Side-chain swaps in a minibinder against dihydrolipoyllysine-residue succinyltransferase

The target is the dihydrolipoyllysine-residue succinyltransferase component of the 2-oxoglutarate dehydrogenase complex from Pseudomonadota.

Target sequence: MIYQLSVPAAVPGVEEIRILEWHGEPGTIFETGDLIVELETHKAVVEVRAGQPGILREIDAQPGDWLGVGLRLAVFSDTADEALPESKAPATDILVDFSVI

Starting binder sequence: GPPPSIAIRVLLYLPPREPYYNVTAVLERDGELRGLLFPIYSDDLEEALREIRRRLEALFPDEASRAAVREAVRRLRAAQ

Here is the predicted structure of the unmutated complex.
């Protein structure tokens, strides 16, 4: 199955967030609890951890730009060789657990 | 301490052939914010609300958090 990671509504009243650091690259296998990416707001850092197993397939956003809540950041899959959609049509979100530091 | 607050965002993504809910849910507890982002493979609102409650109560097992989750789900239902 193909999943996406979207910018979470992590902090009440905050509509933009940016990427601080990716903790993987295309091909990285994540297990439940693994740190995927750190995001930042004007107020805080947000740690995003896998809530299910998944393989990072594509990174759609890089550190630097402020991104709106709901924007697609990355694509994941259950298997390494699974065909990706040819368009950037929305996919089901991958289960994540996030914490605001 | 202060009671937790729960913010639930329901995002409905319509892949070309599959209408279902995607949920962002956030809880603030003792100055710490935690949340979940997850799919619900159903377009039935009551089934979606039950799954939202189930996942959030499992994440925050203390009674104050679970009471806040029940209230957040009640408010979400009323807003539909």
């Amino acid at each position: 199955m193909i999943y996406q990671l979207s910018v979470p509504a992590a902090v009440p009243g905050v509509e933009e967030i940016r990427i601080l650091e990716w903790h993987g690259e295309p091909g990285t296998i994540f297990e439940t609890g693994d740190l995927i990416v750190e995001l930042e707001t004007h107020k805080a850092v947000v740690e995003v951890r896998a809530g299910q197993p998944g393989i990072l397939r594509e990174i759609d956003a890089q550190p630097g730009d402020w991104l709106g809540v709901g924007l697609r950041l990355a694509v994941f899959s259950d298997t390494a060789d699974e065909a990706l959609p040819e368009s950037k049509a929305p996919a089901t979100d991958i289960l994540v657990d996030f914490s605001v530091i | 301490g202060p009671p937790p607050s729960i913010a639930i965002r329901v995002l409905l993504y319509l892949p070309p052939r599959e209408p279902y809910y995607n949920v962002t849910a956030v809880l603030e507890r003792d100055g710490e914010l935690r949340g979940l982002l997850f799919p619900i493979y159903s377009d039935d609102l009551e089934e979606a609300l039950r799954e939202i409650r189930r996942r959030l109560e499992a994440l925050f097992p203390d009674e104050a958090s679970r009471a806040a989750v029940r209230e957040a789900v009640r408010r979400l239902r009323a807003a539909q």

All structures and binding outcomes here are computed predictions, not measurements.

The first step makes the swaps N22F and A25I in the second strand of the starting binder, our initial template (the best design so far). This template cannot be placed reliably on the target, so the contacts of its Asn22 and Ala25 are unknown. With these swaps, binding is expected to decrease. The variant cannot be placed either, leaving no contacts to explain the result.

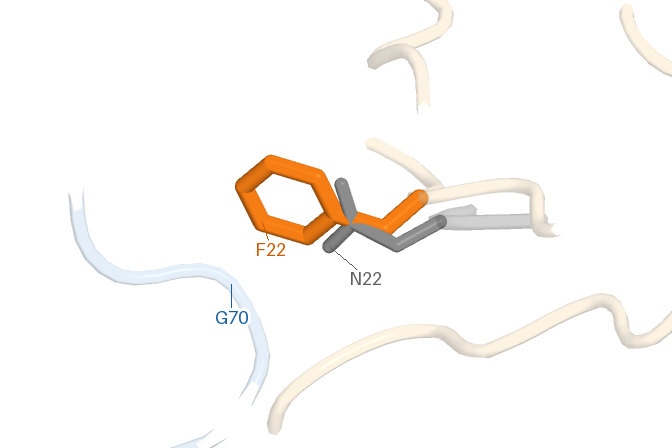
N22F near target Gly70, with the old binder laid onto the new pose, the old side chain gray, the new one orange and target residues blue. Here and below, any dashes link polar atoms that lie close in one sampled model; the text counts only contacts that most of the models share.

The next step combines N22F with L33V in the binder's third strand and R55Y in its helix, again without known contacts. Under these swaps, predicted affinity moves downward, and the template stays. The binding mode remains unresolved, so the shared Phe22 is only a suspect.

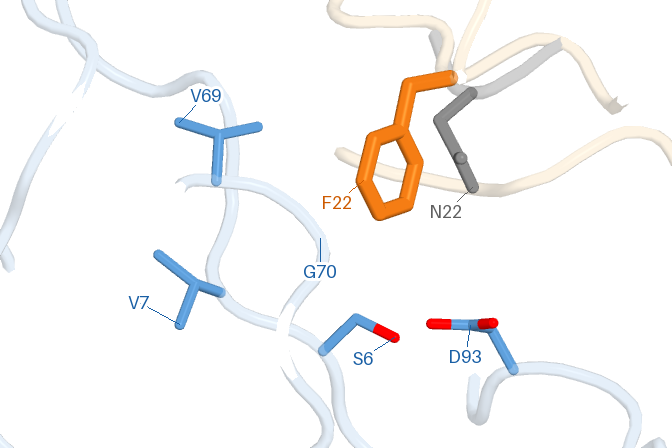
N22F near target Ser6, Val69 and Asp93, with the old binder laid onto the new pose.

Y13R and L36I change the binder's first and third strands, where Tyr13 and Leu36 have no assignable partners. Against the template, this pair likely wins on binding, and it becomes the new template. A defined complex now appears: binder Arg13 forms a salt bridge with target Asp93, and binder Ile36 rests against target Leu95. Charge pairing and hydrophobic contact could each help, but their effects cannot be separated.

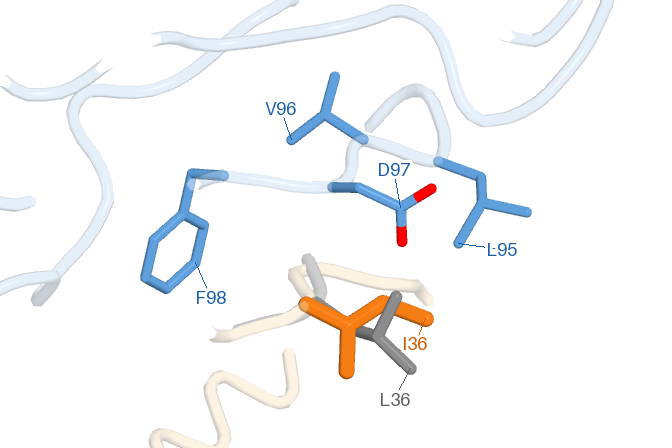
L36I beside target Leu95, Val96, Asp97 and Phe98.

Next come N22H and G35W. Binder Asn22 touches and hydrogen-bonds to target Asp93, while binder Gly35 shares a backbone hydrogen bond with target Phe98. Binding is expected to fall far below that of the template, and the variant has no dependable placement. Backbone pairing needs strands to lie close together, so a bulky tryptophan may force them apart. Histidine may also be a poor substitute for the asparagine.

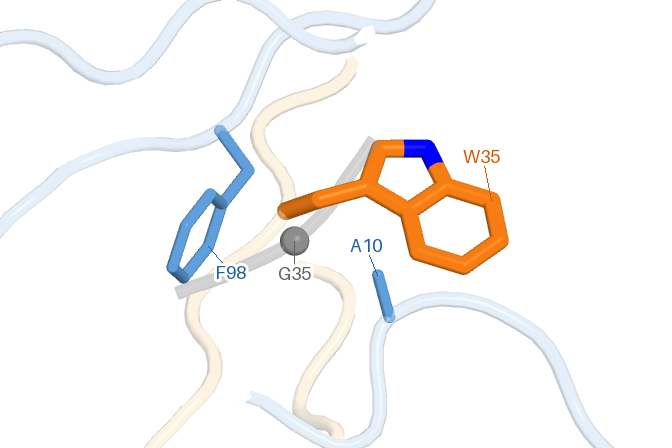
G35W beside target Ala10 and Phe98.

T24I, L33Q and L37F follow. Binder Thr24 lies against target Ala9 and Phe98. Binder Leu33 and Leu37 meet target Val100 and Val96, respectively, through both packing and backbone hydrogen bonds. Under these swaps, modelled affinity drops sharply, and the complex becomes uncertain. Glutamine may weaken a hydrophobic contact, while the other two side chains may crowd the paired strands.

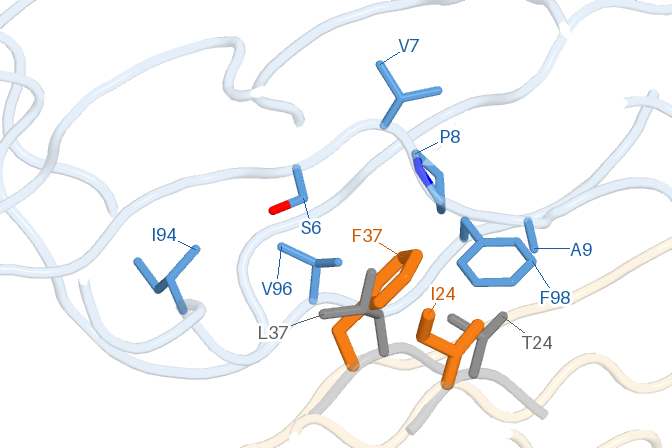
L37F and T24I near target Pro8, Ala9, Val96 and Phe98, with the variant laid onto the earlier pose.

G35S and Y41R replace the binder glycine paired with target Phe98 and a binder loop tyrosine that touches target Met1 and Thr92. Against the template, they likely lose heavily on binding. No clear binding mode survives. Even serine may be too large at position 35, although the new charge in the loop could also be responsible.

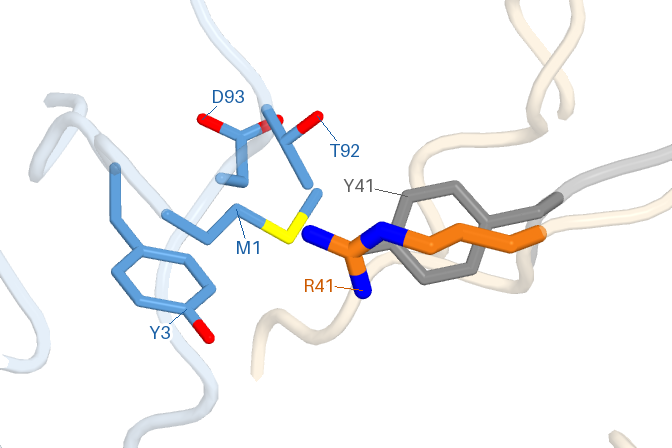
Y41R near target Met1, Tyr3 and Thr92, with the variant laid onto the earlier pose.

The next swaps are V26Y, G35N and P39R. Binder Val26 contacts target Ala10 and Phe98, binder Gly35 pairs with that same phenylalanine, and binder Pro39 sits against target Thr92 and Asp93. Binding is expected to decrease greatly, and the binder's position is no longer clear. Every replacement is larger than the original, which suggests crowding.

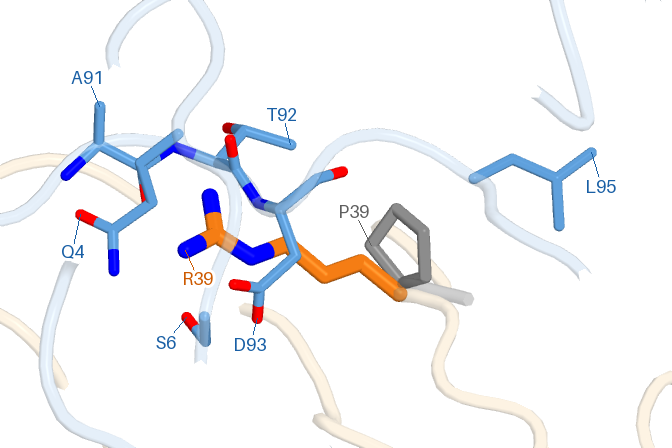
P39R near target Thr92, Asp93 and Leu95, with the variant laid onto the earlier pose.

R34K and Y41M act on binder Arg34, which grazes target Phe98 and Ser99, and binder Tyr41, which leans on target Met1 and Thr92. Under this pair, predicted affinity moves far upward, and both swaps enter the template. Lys34 makes the same light contacts, while Met41 keeps only target Thr92. The gains lie elsewhere: binder Arg9 meets target Ala9, binder Arg13 hydrogen-bonds to the backbone of target Gly70, and binder Pro16 reaches target Ala89. Perhaps the slimmer side chains let the whole binder settle more closely.

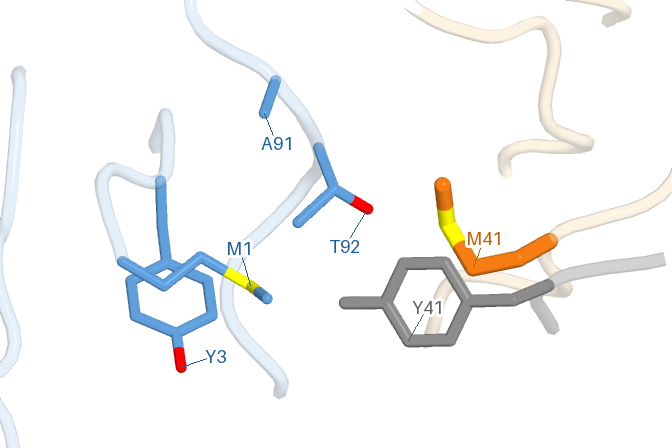
Y41M beside target Met1, Tyr3, Ala91 and Thr92.

K34R restores the binder's arginine beside target Phe98 and Ser99, and L59R changes a helix leucine with no lasting target contact. Against the template, this variant likely loses on binding by a wide margin, and it lacks a reliable placement. Arg34 was compatible with a defined complex earlier, so a charge at position 59 may be disturbing the binder's own fold. The contacts do not settle this.

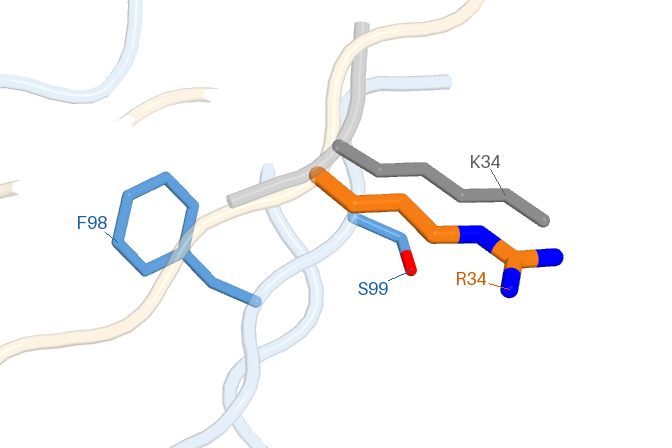
K34R beside target Phe98 and Ser99.

Y20F, K34G and G35L come together. Binder Tyr20 lies on target Thr92 and Asp93 and hydrogen-bonds to the latter. Binder Lys34 brushes target Phe98 and Ser99, next to the backbone bond made by binder Gly35. Binding is expected to decrease steeply, with no trustworthy complex to inspect. Phenylalanine lacks tyrosine's hydroxyl, glycine may loosen the strand, and leucine adds bulk at position 35. Any of these could contribute.

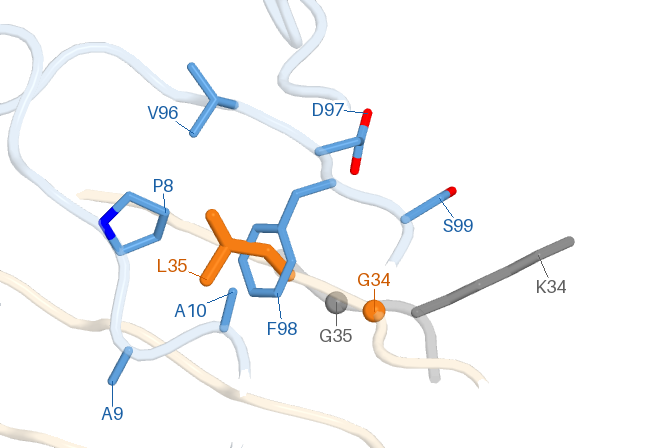
G35L and K34G near target Ala10, Phe98 and Ser99, with the variant laid onto the earlier pose.

L37V and P39Q both alter the third strand. In this template, binder Leu37 touches target Pro8 and Asp93 and pairs with the backbone of target Val96, while binder Pro39 also touches Asp93. Under these swaps, computed affinity falls a long way, and the docking is unresolved. Valine may not reach as far as leucine, and glutamine gives up proline's restraint on the backbone.

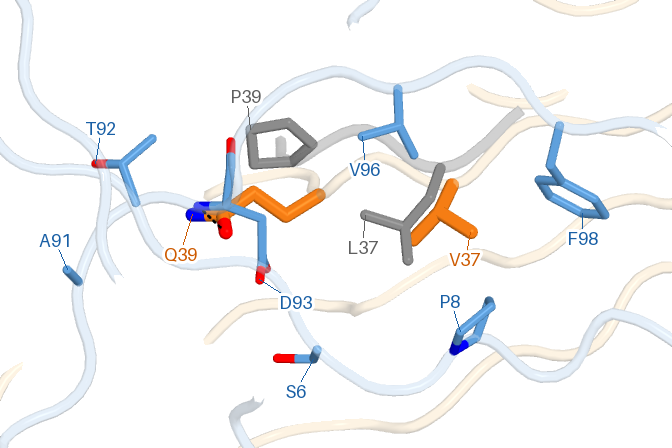
L37V and P39Q among target Pro8, Thr92, Asp93 and Val96.

L33S and L37A shorten the binder leucines that pair with target Val100 and Val96. Against the template, they likely lose badly on binding, and the variant finds no definite seat. Serine and alanine can still make backbone hydrogen bonds, which suggests that the pairing also needs side-chain packing to support it.

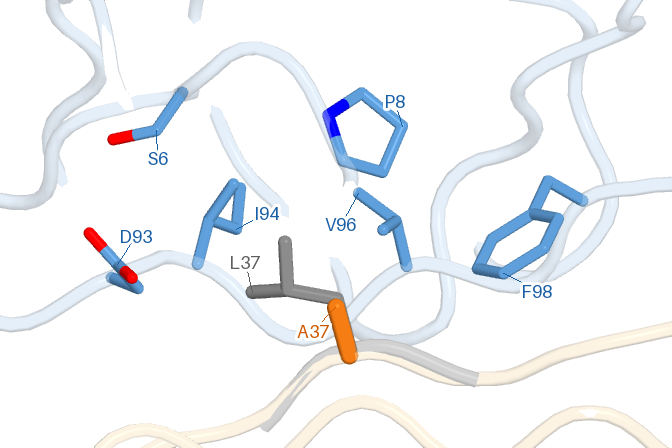
L37A among target Pro8, Asp93, Val96 and Phe98.

R9G and L33F are next. Binder Arg9 lies against target Ala9 and forms a salt bridge with target Glu15, while binder Leu33 packs and pairs with target Val100. Binding is expected to be much weaker than the template's, and the new contacts cannot be read. Glycine cannot keep the salt bridge, and a rigid aromatic ring may fit poorly in leucine's place.

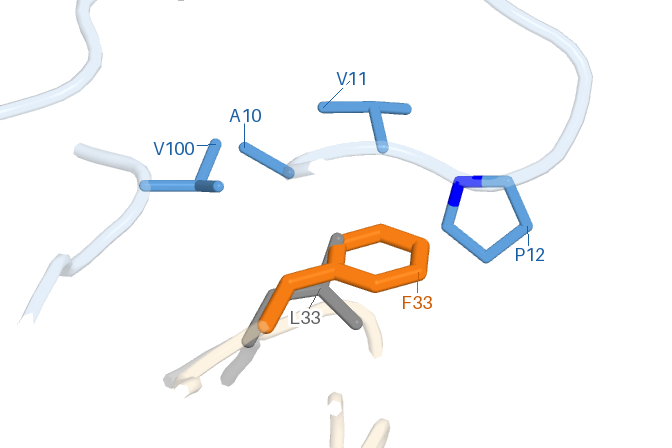
L33F beside target Ala10, Val11, Pro12 and Val100.

The following step makes R13M, R17K and I36H. Binder Arg13 hydrogen-bonds to target Ser6 and the Gly70 backbone, packs against that glycine, and forms a salt bridge with target Asp93. Binder Arg17 has no consistent partner, and binder Ile36 touches target Leu95. Under these swaps, predicted affinity moves upward, and all three join the template.

Met13 only skims target Gln4, Gly70 and Asp93, and Lys17 still has no steady partner. Binder His36, however, hydrogen-bonds to target Asp97, and binder Pro39 picks up target Leu95. These gains may outweigh the lost arginine contacts, though no swap is tested alone. A residue with many contacts can still be replaceable.

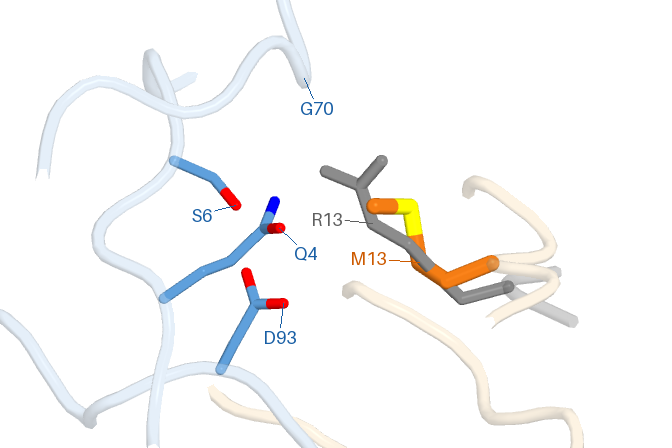
R13M beside target Gln4, Ser6, Gly70 and Asp93.

Y20G removes the binder ring that meets target Thr92 and Asp93, and V26M lengthens a binder side chain lying against target Ala10, Pro12 and Phe98. Against the template, the pair likely loses a great deal of binding strength. The arrangement of the complex becomes uncertain, plausibly because tyrosine's packing and hydrogen bond are gone, or because methionine overfills valine's space.

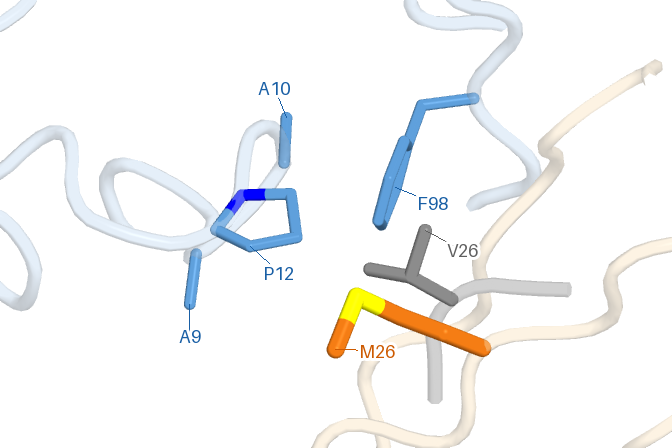
V26M among target Ala9, Ala10, Pro12 and Phe98.

R9G is now paired with H36N, changing the binder arginine that meets target Ala9 and Glu15 and the histidine bonded to target Asp97. Binding is expected to decrease sharply, and no convincing placement emerges. Asparagine can hydrogen-bond but may lack the reach here. Both variants carrying R9G fare poorly, which points to a role for the salt bridge without proving it.

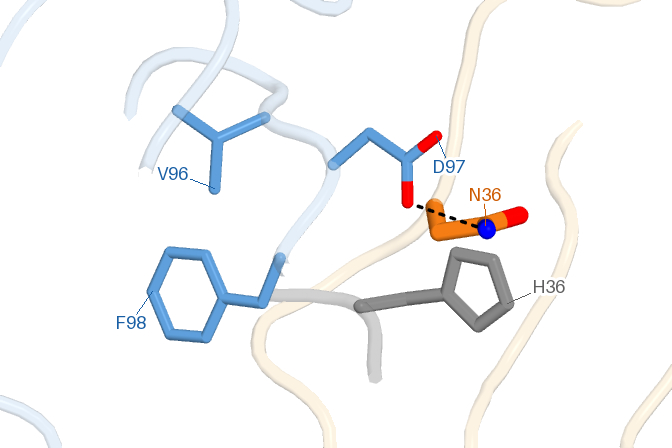
H36N beside target Val96, Asp97 and Phe98.

L11A comes with T24I and L37F. Binder Leu11 lightly contacts target Val69 and Gly70, and binder Thr24 sits on target Ala9 and Phe98. Binder Leu37 fits against target Pro8, Asp93 and its backbone partner Val96. Under these swaps, modelled affinity moves far downward, leaving no reliable structure. T24I and L37F also shared an earlier loss, so crowding at one or both positions is a reasonable guess.

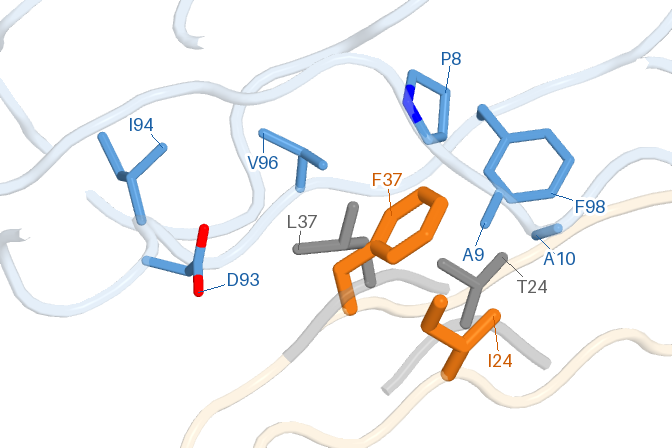
L37F and T24I among target Pro8, Ala9, Val96 and Phe98.

Y20N and H36M replace the binder tyrosine on target Thr92 and Asp93 and the binder histidine on target Asp97. Against the template, they likely lose heavily on binding, although this complex can still be read. Asn20 only grazes target Thr92, Met36 brushes target Leu95 through Phe98, and neither keeps its predecessor's hydrogen bond.

Binder Met13 gains target Pro90, and binder Pro39 trades target Leu95 for Thr92. Meanwhile, binder Arg9 and Val26 lose their packing with target Ala9 and Pro12, respectively. Without those polar anchors, the binder seems to shift.

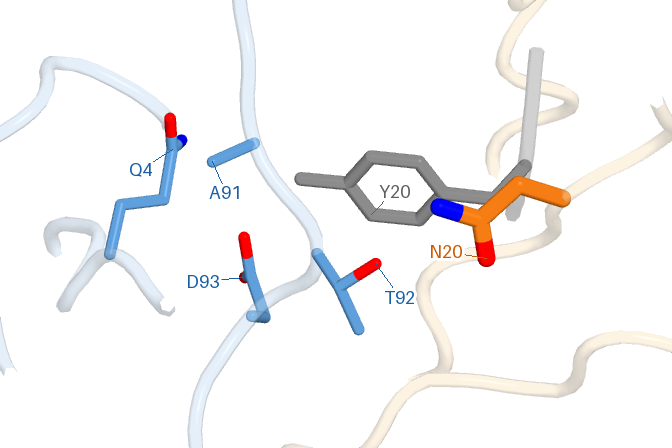
Y20N beside target Gln4, Ala91, Thr92 and Asp93.

P39Y and M41V change binder Pro39, which touches target Asp93 and Leu95, and binder Met41, which touches target Thr92. Binding is expected to decrease greatly, and the variant cannot be positioned with confidence. Tyrosine may be too large for proline's place, and valine may be too short to replace methionine.

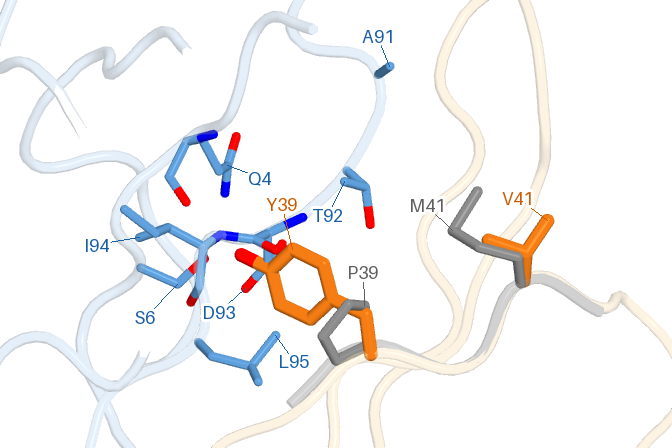
P39Y and M41V near target Thr92, Asp93 and Leu95, with the variant laid onto the earlier pose.

The best design overall is the template formed by R13M, R17K and I36H. It differs from the start by Y13M, R17K, R34K, L36H and Y41M, and it is predicted to bind far better, with a confidently modelled interface.

Final binder sequence: GPPPSIAIRVLLMLPPKEPYYNVTAVLERDGELKGHLFPIMSDDLEEALREIRRRLEALFPDEASRAAVREAVRRLRAAQ

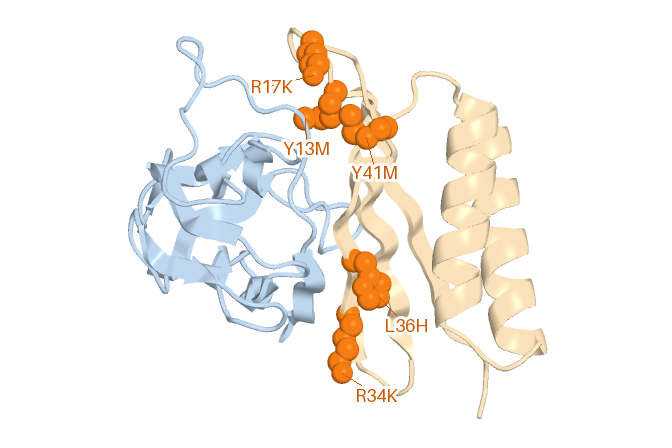
The whole final complex, with the target pale blue, the binder pale orange and side chains that differ from the start as orange spheres.

The predictions favor a binder strand that pairs with the target's C-terminal strand, with binder Leu33, Gly35 and Leu37 bonding to the backbones of target Val100, Phe98 and Val96. They favor leucine's size and shape at 33 and 37, and no side chain at 35. Alongside, compact binder residues Thr24 and Val26 cover the hydrophobic patch of target Ala9, Ala10, Pro12 and Phe98. Binder Phe38 and Pro39 cover target Leu95, and the flexible Lys34 and Met41, favored as a pair, rest on target Ser99 and Thr92.

Around this core, the predictions favor partners for the target's acidic residues: binder Arg9 for Glu15, binder Tyr20 and Asn22 for Asp93, and binder His36 for Asp97. Binder Asn22 also hydrogen-bonds to target Ser6, while binder position 13 can do without a charge. The predictions argue against removing these polar anchors, resizing the paired leucines, or adding bulk at binder positions 24, 26, 35 and 39. Because every step changes several residues, each preference is an inference from combined swaps.